# Side-chain substitutions in a nanobody against a bacterial phosphodiester glycosidase domain

Target, a bacterial phosphodiester glycosidase domain-containing protein: MMQAGRATGLPDEAISQAHWIEGGDPGNVDLRSSSDRHLLIVDRDRRYLYELYNVFYDGSQWHAGSGAFFDLNANGRRPDGWTSADAAGLAILPGLVRYDEVFGSGEIGHAFRVTVRATNGYVYPASHRAGSTTGALPMGARLRLKAGRDLSGFTPAMQKIFRAMQRYGLIVADNGSDLYVSGTYDTRWNNDVLNPAFRALLASDFEVIKLGVRPPAAPTQLSIVGR

Starting binder, a nanobody numbered sequentially along its chain: QVQLQQSGGGLVQAGGSLRLSCAASGRPLFFLNMGWFRQAPGKEREFVGGISAFGGSTTYADSVRGRFTISRDDAKATVYLQMNSLKPEDTAVYYCATPPDFPGELLPEYFDIWGQGTQVTVSS

Computed backbone of the complex, before any changes:
Amino acid sequence: MMQAGRATGLPDEAISQAHWIEGGDPGNVDLRSSSDRHLLIVDRDRRYLYELYNVFYDGSQWHAGSGAFFDLNANGRRPDGWTSADAAGLAILPGLVRYDEVFGSGEIGHAFRVTVRATNGYVYPASHRAGSTTGALPMGARLRLKAGRDLSGFTPAMQKIFRAMQRYGLIVADNGSDLYVSGTYDTRWNNDVLNPAFRALLASDFEVIKLGVRPPAAPTQLSIVGR
Amino acid sequence: QVQLQQSGGGLVQAGGSLRLSCAASGRPLFFLNMGWFRQAPGKEREFVGGISAFGGSTTYADSVRGRFTISRDDAKATVYLQMNSLKPEDTAVYYCATPPDFPGELLPEYFDIWGQGTQVTVSS
Repeated sequence: MMQAGRATGLPDEAISQAHWIEGGDPGNVDLRSSSDRHLLIVDRDRRYLYELYNVFYDGSQWHAGSGAFFDLNANGRRPDGWTSADAAGLAILPGLVRYDEVFGSGEIGHAFRVTVRATNGYVYPASHRAGSTTGALPMGARLRLKAGRDLSGFTPAMQKIFRAMQRYGLIVADNGSDLYVSGTYDTRWNNDVLNPAFRALLASDFEVIKLGVRPPAAPTQLSIVGR
Repeated sequence: QVQLQQSGGGLVQAGGSLRLSCAASGRPLFFLNMGWFRQAPGKEREFVGGISAFGGSTTYADSVRGRFTISRDDAKATVYLQMNSLKPEDTAVYYCATPPDFPGELLPEYFDIWGQGTQVTVSS
């Protein structure tokens, strides 16, 4: 999880404090060979989003493997061929499950970011590909939890998440662990509730809703990972 | 919007050194690919060298390799062009520039946000 950054640079707290960078380890630990290490930075005044992949602070400066800038005031699809901190070229932050929206009033009004093991090309809204596996979903493909999936056995919080998956769906954003949905870091998440609920969803509960593209085989299990 | 403000430059004797500065505002420098270009009178603007975003690497045109060094200070939001062993043919207006976004490569045609230019004159 990330706090809003200053317009002039990366937050100094991320250098030595845990849980600013995906995976939880601070910036000054070199885990670039073994971890994605996303760092998400919001300039709230300008509504600018900066997203970084694979970050490390070497004692004098920051390094990253890739990154992207998004102007949240614009309808911000990146040009074709351009990647981001996700291979699909999509912003990560808008696709995360957030604690405040799950446990606040109202419904969740957006799709969630999902990773899959293999991909084949890309479709709108993605701008970039990372794979060409025959039969796999493209980057930017949208999955939806079927409207007929009965949610009555889940807690109210889980039902809210799953209703968003029924209404807005999941968008394939990167290659990674198969069918992983990401949330923001928050110590208040109860993984003893979240993990069994997500595991109760089967690949057959989902449908592909991308126009003009033959549906690939659905992934076998859904999981959530804190960020 | 990114804005680039240049400083440094001036008159120097052949064999001398100068350091040019390019201060970036609007977005943090760490996220910007930065390039240096120069234009002598009557000549086309030519690429001098660049430094990629994210703590990235430098590249240099053959004519300046070994003599010029690009560095950056993200805390001061400034990119530097250190020019050593200057020759009269280095005389030009020097520009810093950045692409509007992250194109993935540091290609000269992607640069469309420009500093105001700084005159460097190398006397023989």

The site is a set of strands, carrying target Tyr50, Leu52, Trp62 and Phe69, flanked by loops bearing Leu10, Arg78 and Trp82. The binder's CDR1 lies around Leu10 and Tyr50, CDR2 near Leu52 and Ala64, and CDR3 across Phe69, Arg78 and Trp82. All structures and binding outcomes here are computer predictions, not measurements. Each mutant is built on, and compared with, the incumbent, the best design so far.

## Leu107Arg

Binder Leu107, in CDR3, makes no persistent contact with the target. With arginine, predicted binding is stronger, and the mutant becomes the incumbent. Arg107 has no stable partner either, but binder Asp101 now packs against target Phe69, and binder Tyr110 against Trp82. The benefit may be indirect, through a change in how the loop sits.

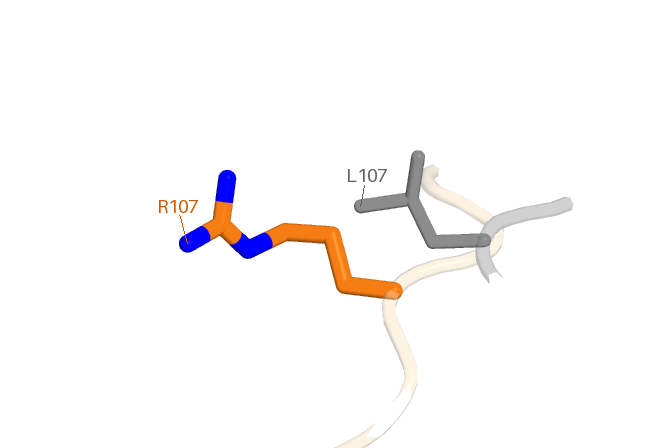
Leu107Arg, with the old side chain gray and the new one orange; target residues, blue in these close-ups, are too distant to appear here. Each close-up shows one of several predicted models, with close polar atoms joined by dashes; the discussion ignores those that don't recur across predictions.

## Pro103Ala

Binder Pro103, also in CDR3, rests on target Trp82. Alanine is predicted to be neutral, so the incumbent stays. Ala103 keeps that contact, although binder Asp101 no longer packs on Phe69. The proline ring appears dispensable.

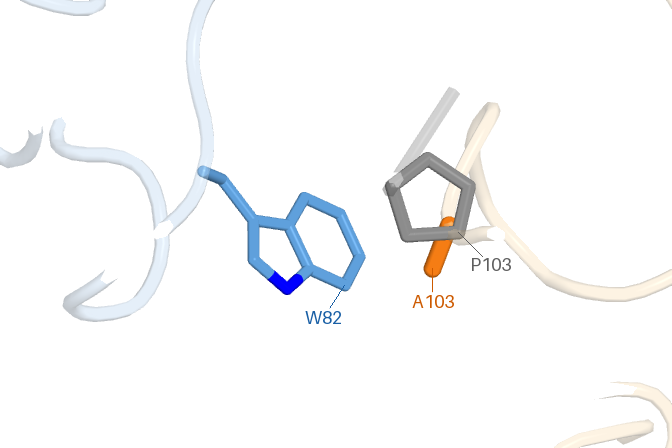
Pro103Ala beside target Trp82.

## Phe30Trp

In the incumbent, CDR1 residue Phe30 touches target Thr8, Leu10 and Trp62. Tryptophan ranks about the same and is not kept. It hydrogen-bonds to the Thr8 backbone and packs against Gly9, Leu10, Ile41 and Tyr50. Binder Phe31 trades Ile41 for Gly67, Ala68 and Phe69, while binder Arg27 loses Tyr48. The larger ring seems to redistribute contacts without a net gain.

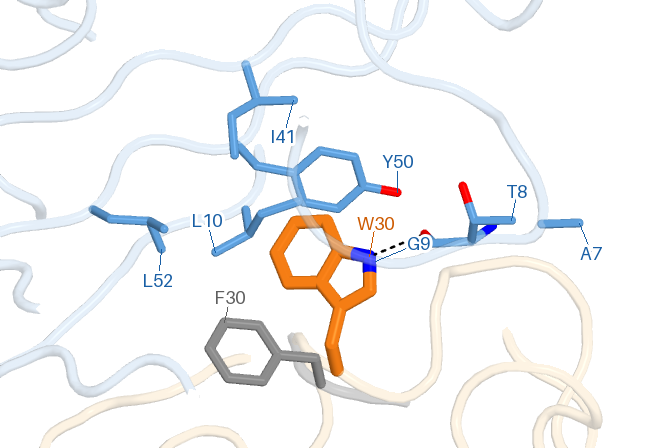
Phe30Trp with target Thr8, Gly9, Leu10, Ile41 and Tyr50.

## Phe30Arg

Arginine replaces the same binder ring, which lies against target Thr8, Leu10 and Trp62. This mutant ranks worse and is dropped. No reliable pose emerges, but a flexible, charged side chain is plausibly a poor match for a largely nonpolar patch that accepts either aromatic.

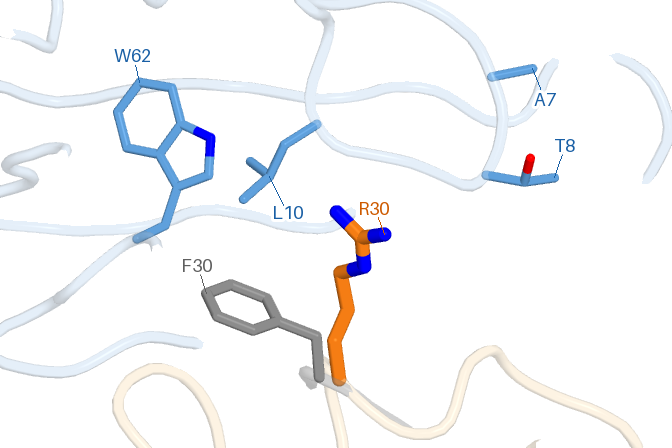
Phe30Arg with target Ala7, Thr8, Leu10 and Trp62.

## Pro103Asp

Aspartate takes the place of the binder proline that sits on target Trp82. The substitution is predicted to be beneficial and is carried forward. Asp103 touches both Trp82 and Thr83, and binder Arg107 now reaches Trp82. Since alanine made no difference, the gain probably comes from the carboxylate rather than from removing proline.

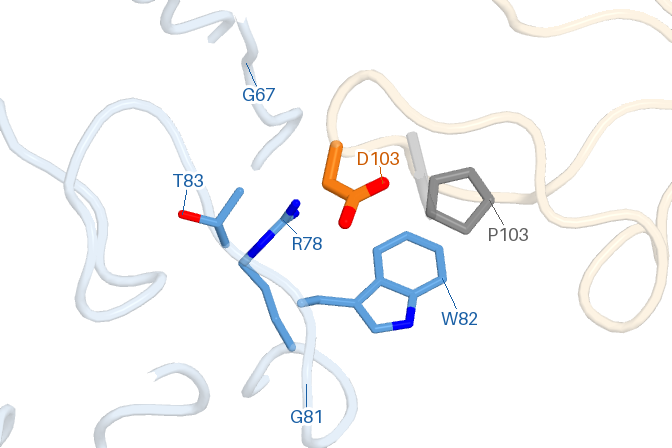
Pro103Asp with target Arg78, Trp82 and Thr83, the old binder superimposed on the new pose.

## Asp101Ser

Binder Asp101 forms a salt bridge with target Arg78, hydrogen-bonds to the Phe69 backbone and packs against Phe69 and Trp82. Serine outperforms it in silico, giving a new incumbent. Ser101 retains both Phe69 interactions and hydrogen-bonds to Arg78, while binder Arg107 gains a hydrogen bond to the Gly81 backbone. A small hydroxyl may satisfy these partners at a lower desolvation cost, and without repelling nearby binder Asp103.

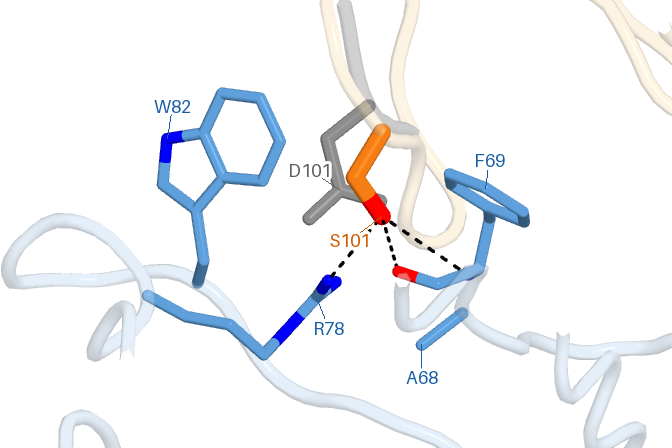
Asp101Ser with target Ala68, Phe69, Arg78 and Trp82.

## Asp103Asn

Binder Asp103 contacts target Trp82 and Thr83, and asparagine offers a similar shape without the charge. Predicted binding is much weaker, and aspartate stays. Asn103 only grazes Trp82, binder Arg107 loses Gly81 and Trp82, and binder Tyr110 loses Pro79. The charge may help organize CDR3, perhaps more so now that Asp101 is gone, though no salt bridge from Asp103 to the target is seen.

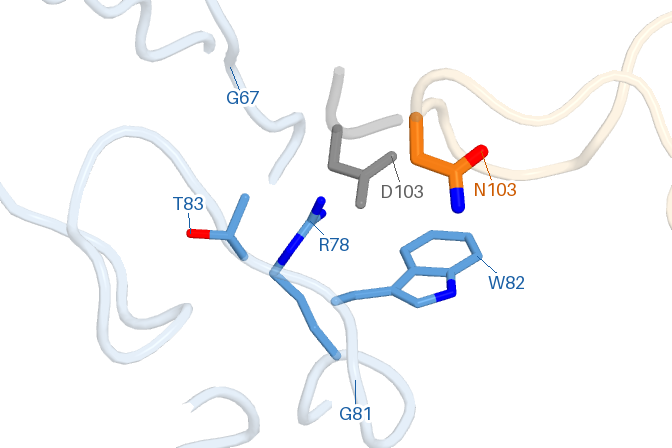
Asp103Asn with target Arg78, Gly81, Trp82 and Thr83.

## Phe31Leu

Binder Phe31, in CDR1, nestles among target Gly9, Leu10, Ile41, Tyr50 and Leu52. Leucine is predicted to be highly damaging and is rejected. The mutant cannot be placed with confidence. Hydrophobicity alone seems insufficient, and spanning this patch probably takes a broad, flat ring.

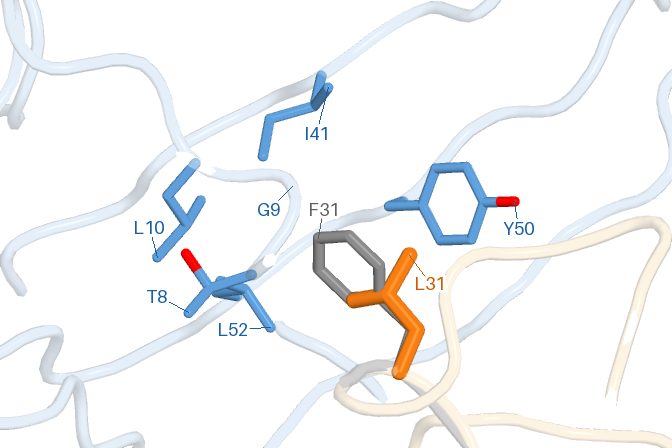
Phe31Leu overlaid on the earlier pose, with target Gly9, Leu10, Ile41, Tyr50 and Leu52.

## Phe54Val

Binder Phe54, in CDR2, lies against target Leu52 and Ala64. With valine the mutant ranks far better and takes over as incumbent. Val54 keeps both contacts and adds Trp62 and His63, and the backbone of binder Gly55 hydrogen-bonds to Gln61. Binder Asp103 gives up its packing on Trp82. The compact side chain probably lets CDR2 settle closer to the strand.

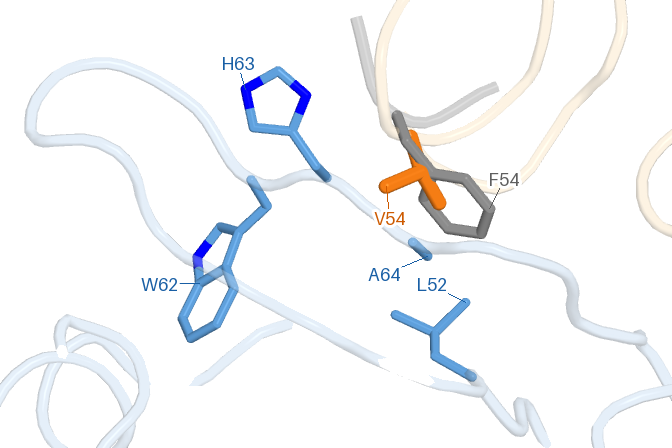
Phe54Val with target Leu52, Trp62, His63 and Ala64.

## Phe102His

The CDR3 ring of binder Phe102 covers target Leu52, Gly67, Ala68 and Phe69, and a backbone hydrogen bond links it to Arg78. Histidine is predicted to be strongly deleterious, leaving the incumbent unchanged. No dependable pose is found. A smaller, polar ring likely fits this nonpolar surface poorly.

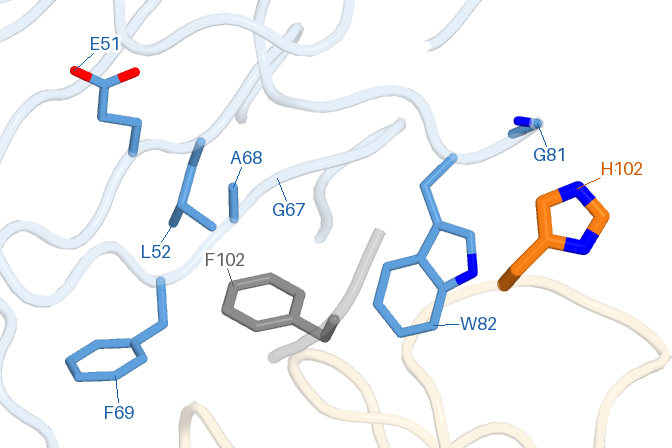
Phe102His overlaid on the earlier pose, with target Leu52, Gly67, Ala68 and Phe69.

## Phe102Leu

Leucine puts an aliphatic side chain at the same binder position, over target Leu52 and Gly67 to Phe69. It underperforms by a wide margin in silico and is discarded. The binder shifts, and Leu102 touches only Gly67 and Ala68. Binder Phe31 loses Leu52, and the hydrogen bonds from Gly55 to Gln61 and from Ser101 to Phe69 disappear. Together with histidine, this suggests a need for both the size and the nonpolar face of phenylalanine.

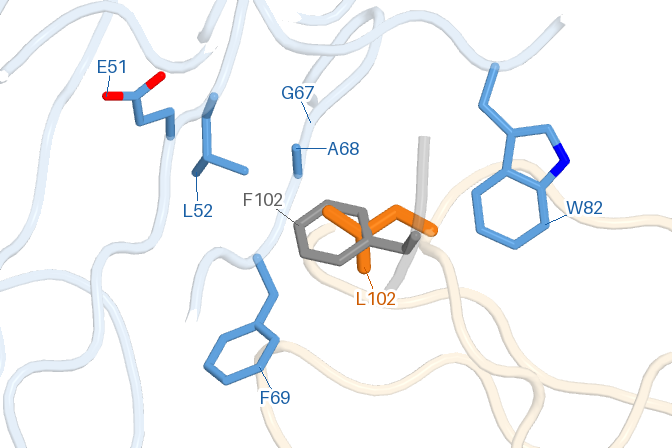
Phe102Leu with target Leu52, Gly67, Ala68 and Phe69.

## Asp103Tyr

Binder Asp103 now packs against target Thr83 and hydrogen-bonds to its backbone. Tyrosine makes predicted binding far weaker and is not adopted. Tyr103 lies on Ser66 instead, and binder Arg107 loses its bond to Gly81. In CDR1, Phe30 loses Thr8 and Phe31 loses Gly9. A bulky, neutral ring apparently cannot stand in for the short carboxylate.

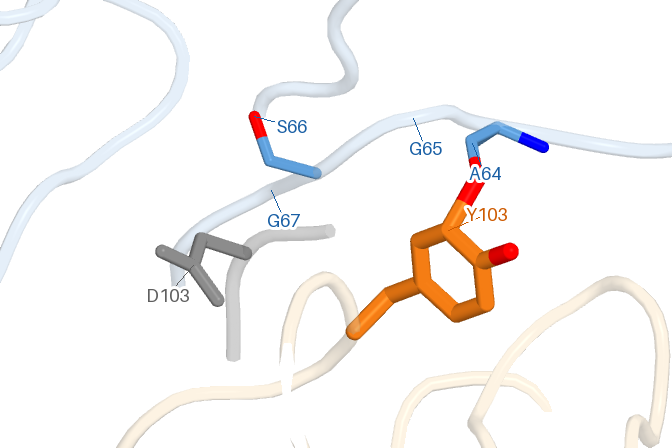
Asp103Tyr with target Ala64, Gly65, Ser66 and Gly67, the old binder superimposed on the new pose.

## Gly26Leu

Binder Gly26, in CDR1, hydrogen-bonds through its backbone to target Arg46. The leucine mutant ranks much worse, so glycine remains. Leu26 merely brushes Arg46, Tyr48 and Tyr50. Binder Pro28 gains Thr8, but Gly55 loses its bond to Gln61 and Asp103 leaves Thr83. Glycine may permit a backbone conformation on which the wider fit depends.

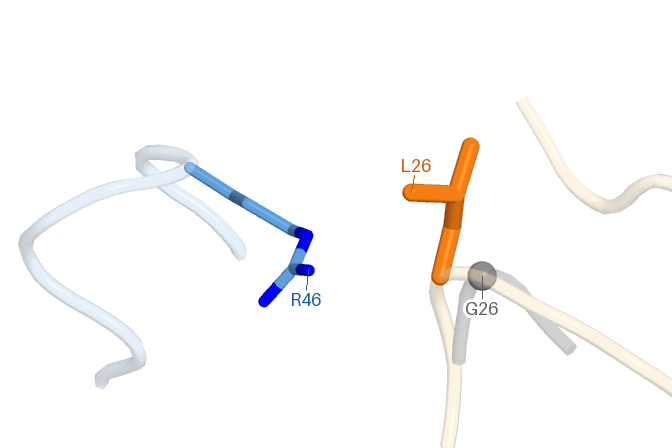
Gly26Leu beside target Arg46.

## Arg27Leu

Binder Arg27, in CDR1, lies across target Tyr48, Tyr50 and Phe69. Predicted binding falls sharply with leucine, and the incumbent stands. The pose moves, and Leu27 retains only Phe69. Arginine's length and its flat, charged tip, well suited to aromatic faces, may be what engages all three rings.

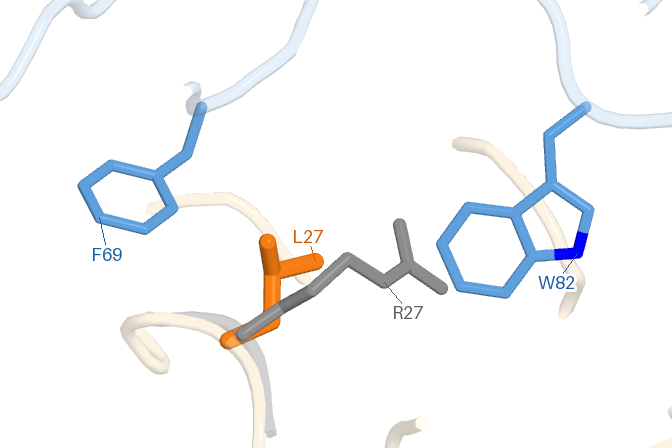
Arg27Leu with target Phe69 and Trp82, the old binder superimposed on the new pose.

## Arg27Ile

Isoleucine, branched next to the backbone, replaces the binder arginine on target Tyr48, Tyr50 and Phe69. It is predicted to be severely damaging and is set aside. The pose is too uncertain to interpret, but isoleucine, like leucine, lacks arginine's reach and charge.

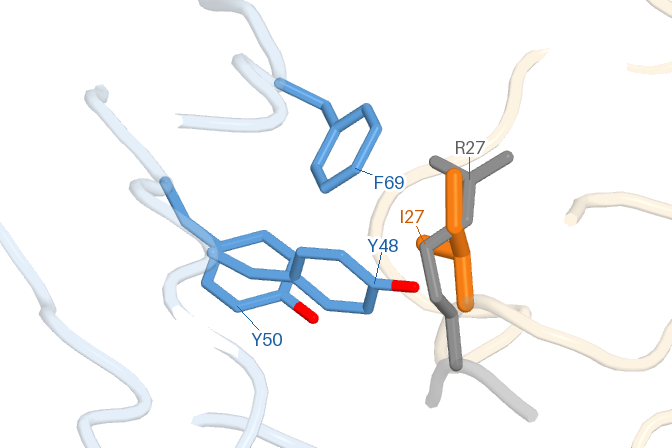
Arg27Ile with target Tyr48, Tyr50 and Phe69.

## Arg27Val

Valine brings a smaller side chain to binder position 27, where arginine meets those three target rings. It ranks far worse, and arginine is retained. No trustworthy pose results. The aliphatic substitutions agree that hydrophobicity is not enough here, although they do not separate the roles of length and charge.

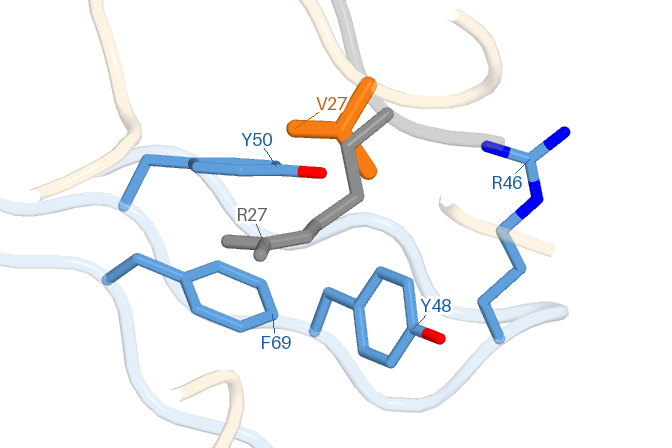
Arg27Val with target Arg46, Tyr48, Tyr50 and Phe69.

## What the predictions favor against this target

The best design overall is Phe54Val/Asp101Ser/Pro103Asp/Leu107Arg, which ranks far better than the starting nanobody and has a confidently modelled interface.

Final binder: QVQLQQSGGGLVQAGGSLRLSCAASGRPLFFLNMGWFRQAPGKEREFVGGISAVGGSTTYADSVRGRFTISRDDAKATVYLQMNSLKPEDTAVYYCATPPSFDGELRPEYFDIWGQGTQVTVSS

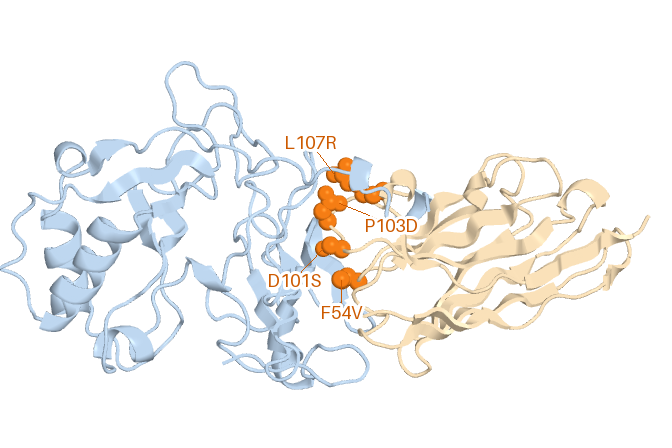
The final complex, with the target pale blue, the binder pale orange and the substituted side chains as orange spheres.

The predictions favor aromatic binder side chains on the nonpolar center of the site: Phe31 among target Leu10, Ile41, Tyr50 and Leu52, Phe102 over Leu52 and Gly67 to Phe69, and phenylalanine or tryptophan at position 30 near Leu10. Beside these, they favor Arg27 across the target's aromatic cluster and Gly26 next to Arg46. At position 54 a compact valine is preferred, lying along target Trp62 to Ala64.

Along the target loop from Arg78 to Thr83, the preference is for polar CDR3 residues that hydrogen-bond to the target backbone. Binder Ser101 bonds to Phe69 and also to Arg78, Asp103 to Thr83, and Arg107 to Gly81, with Arg107 and Tyr110 packing against Trp82. A salt bridge from position 101 appears unnecessary.

The substitutions to avoid, on these predictions, are leucine at 26, 31 or 102, aliphatic residues at 27, arginine at 30, histidine at 102, and asparagine or tyrosine in place of Asp103.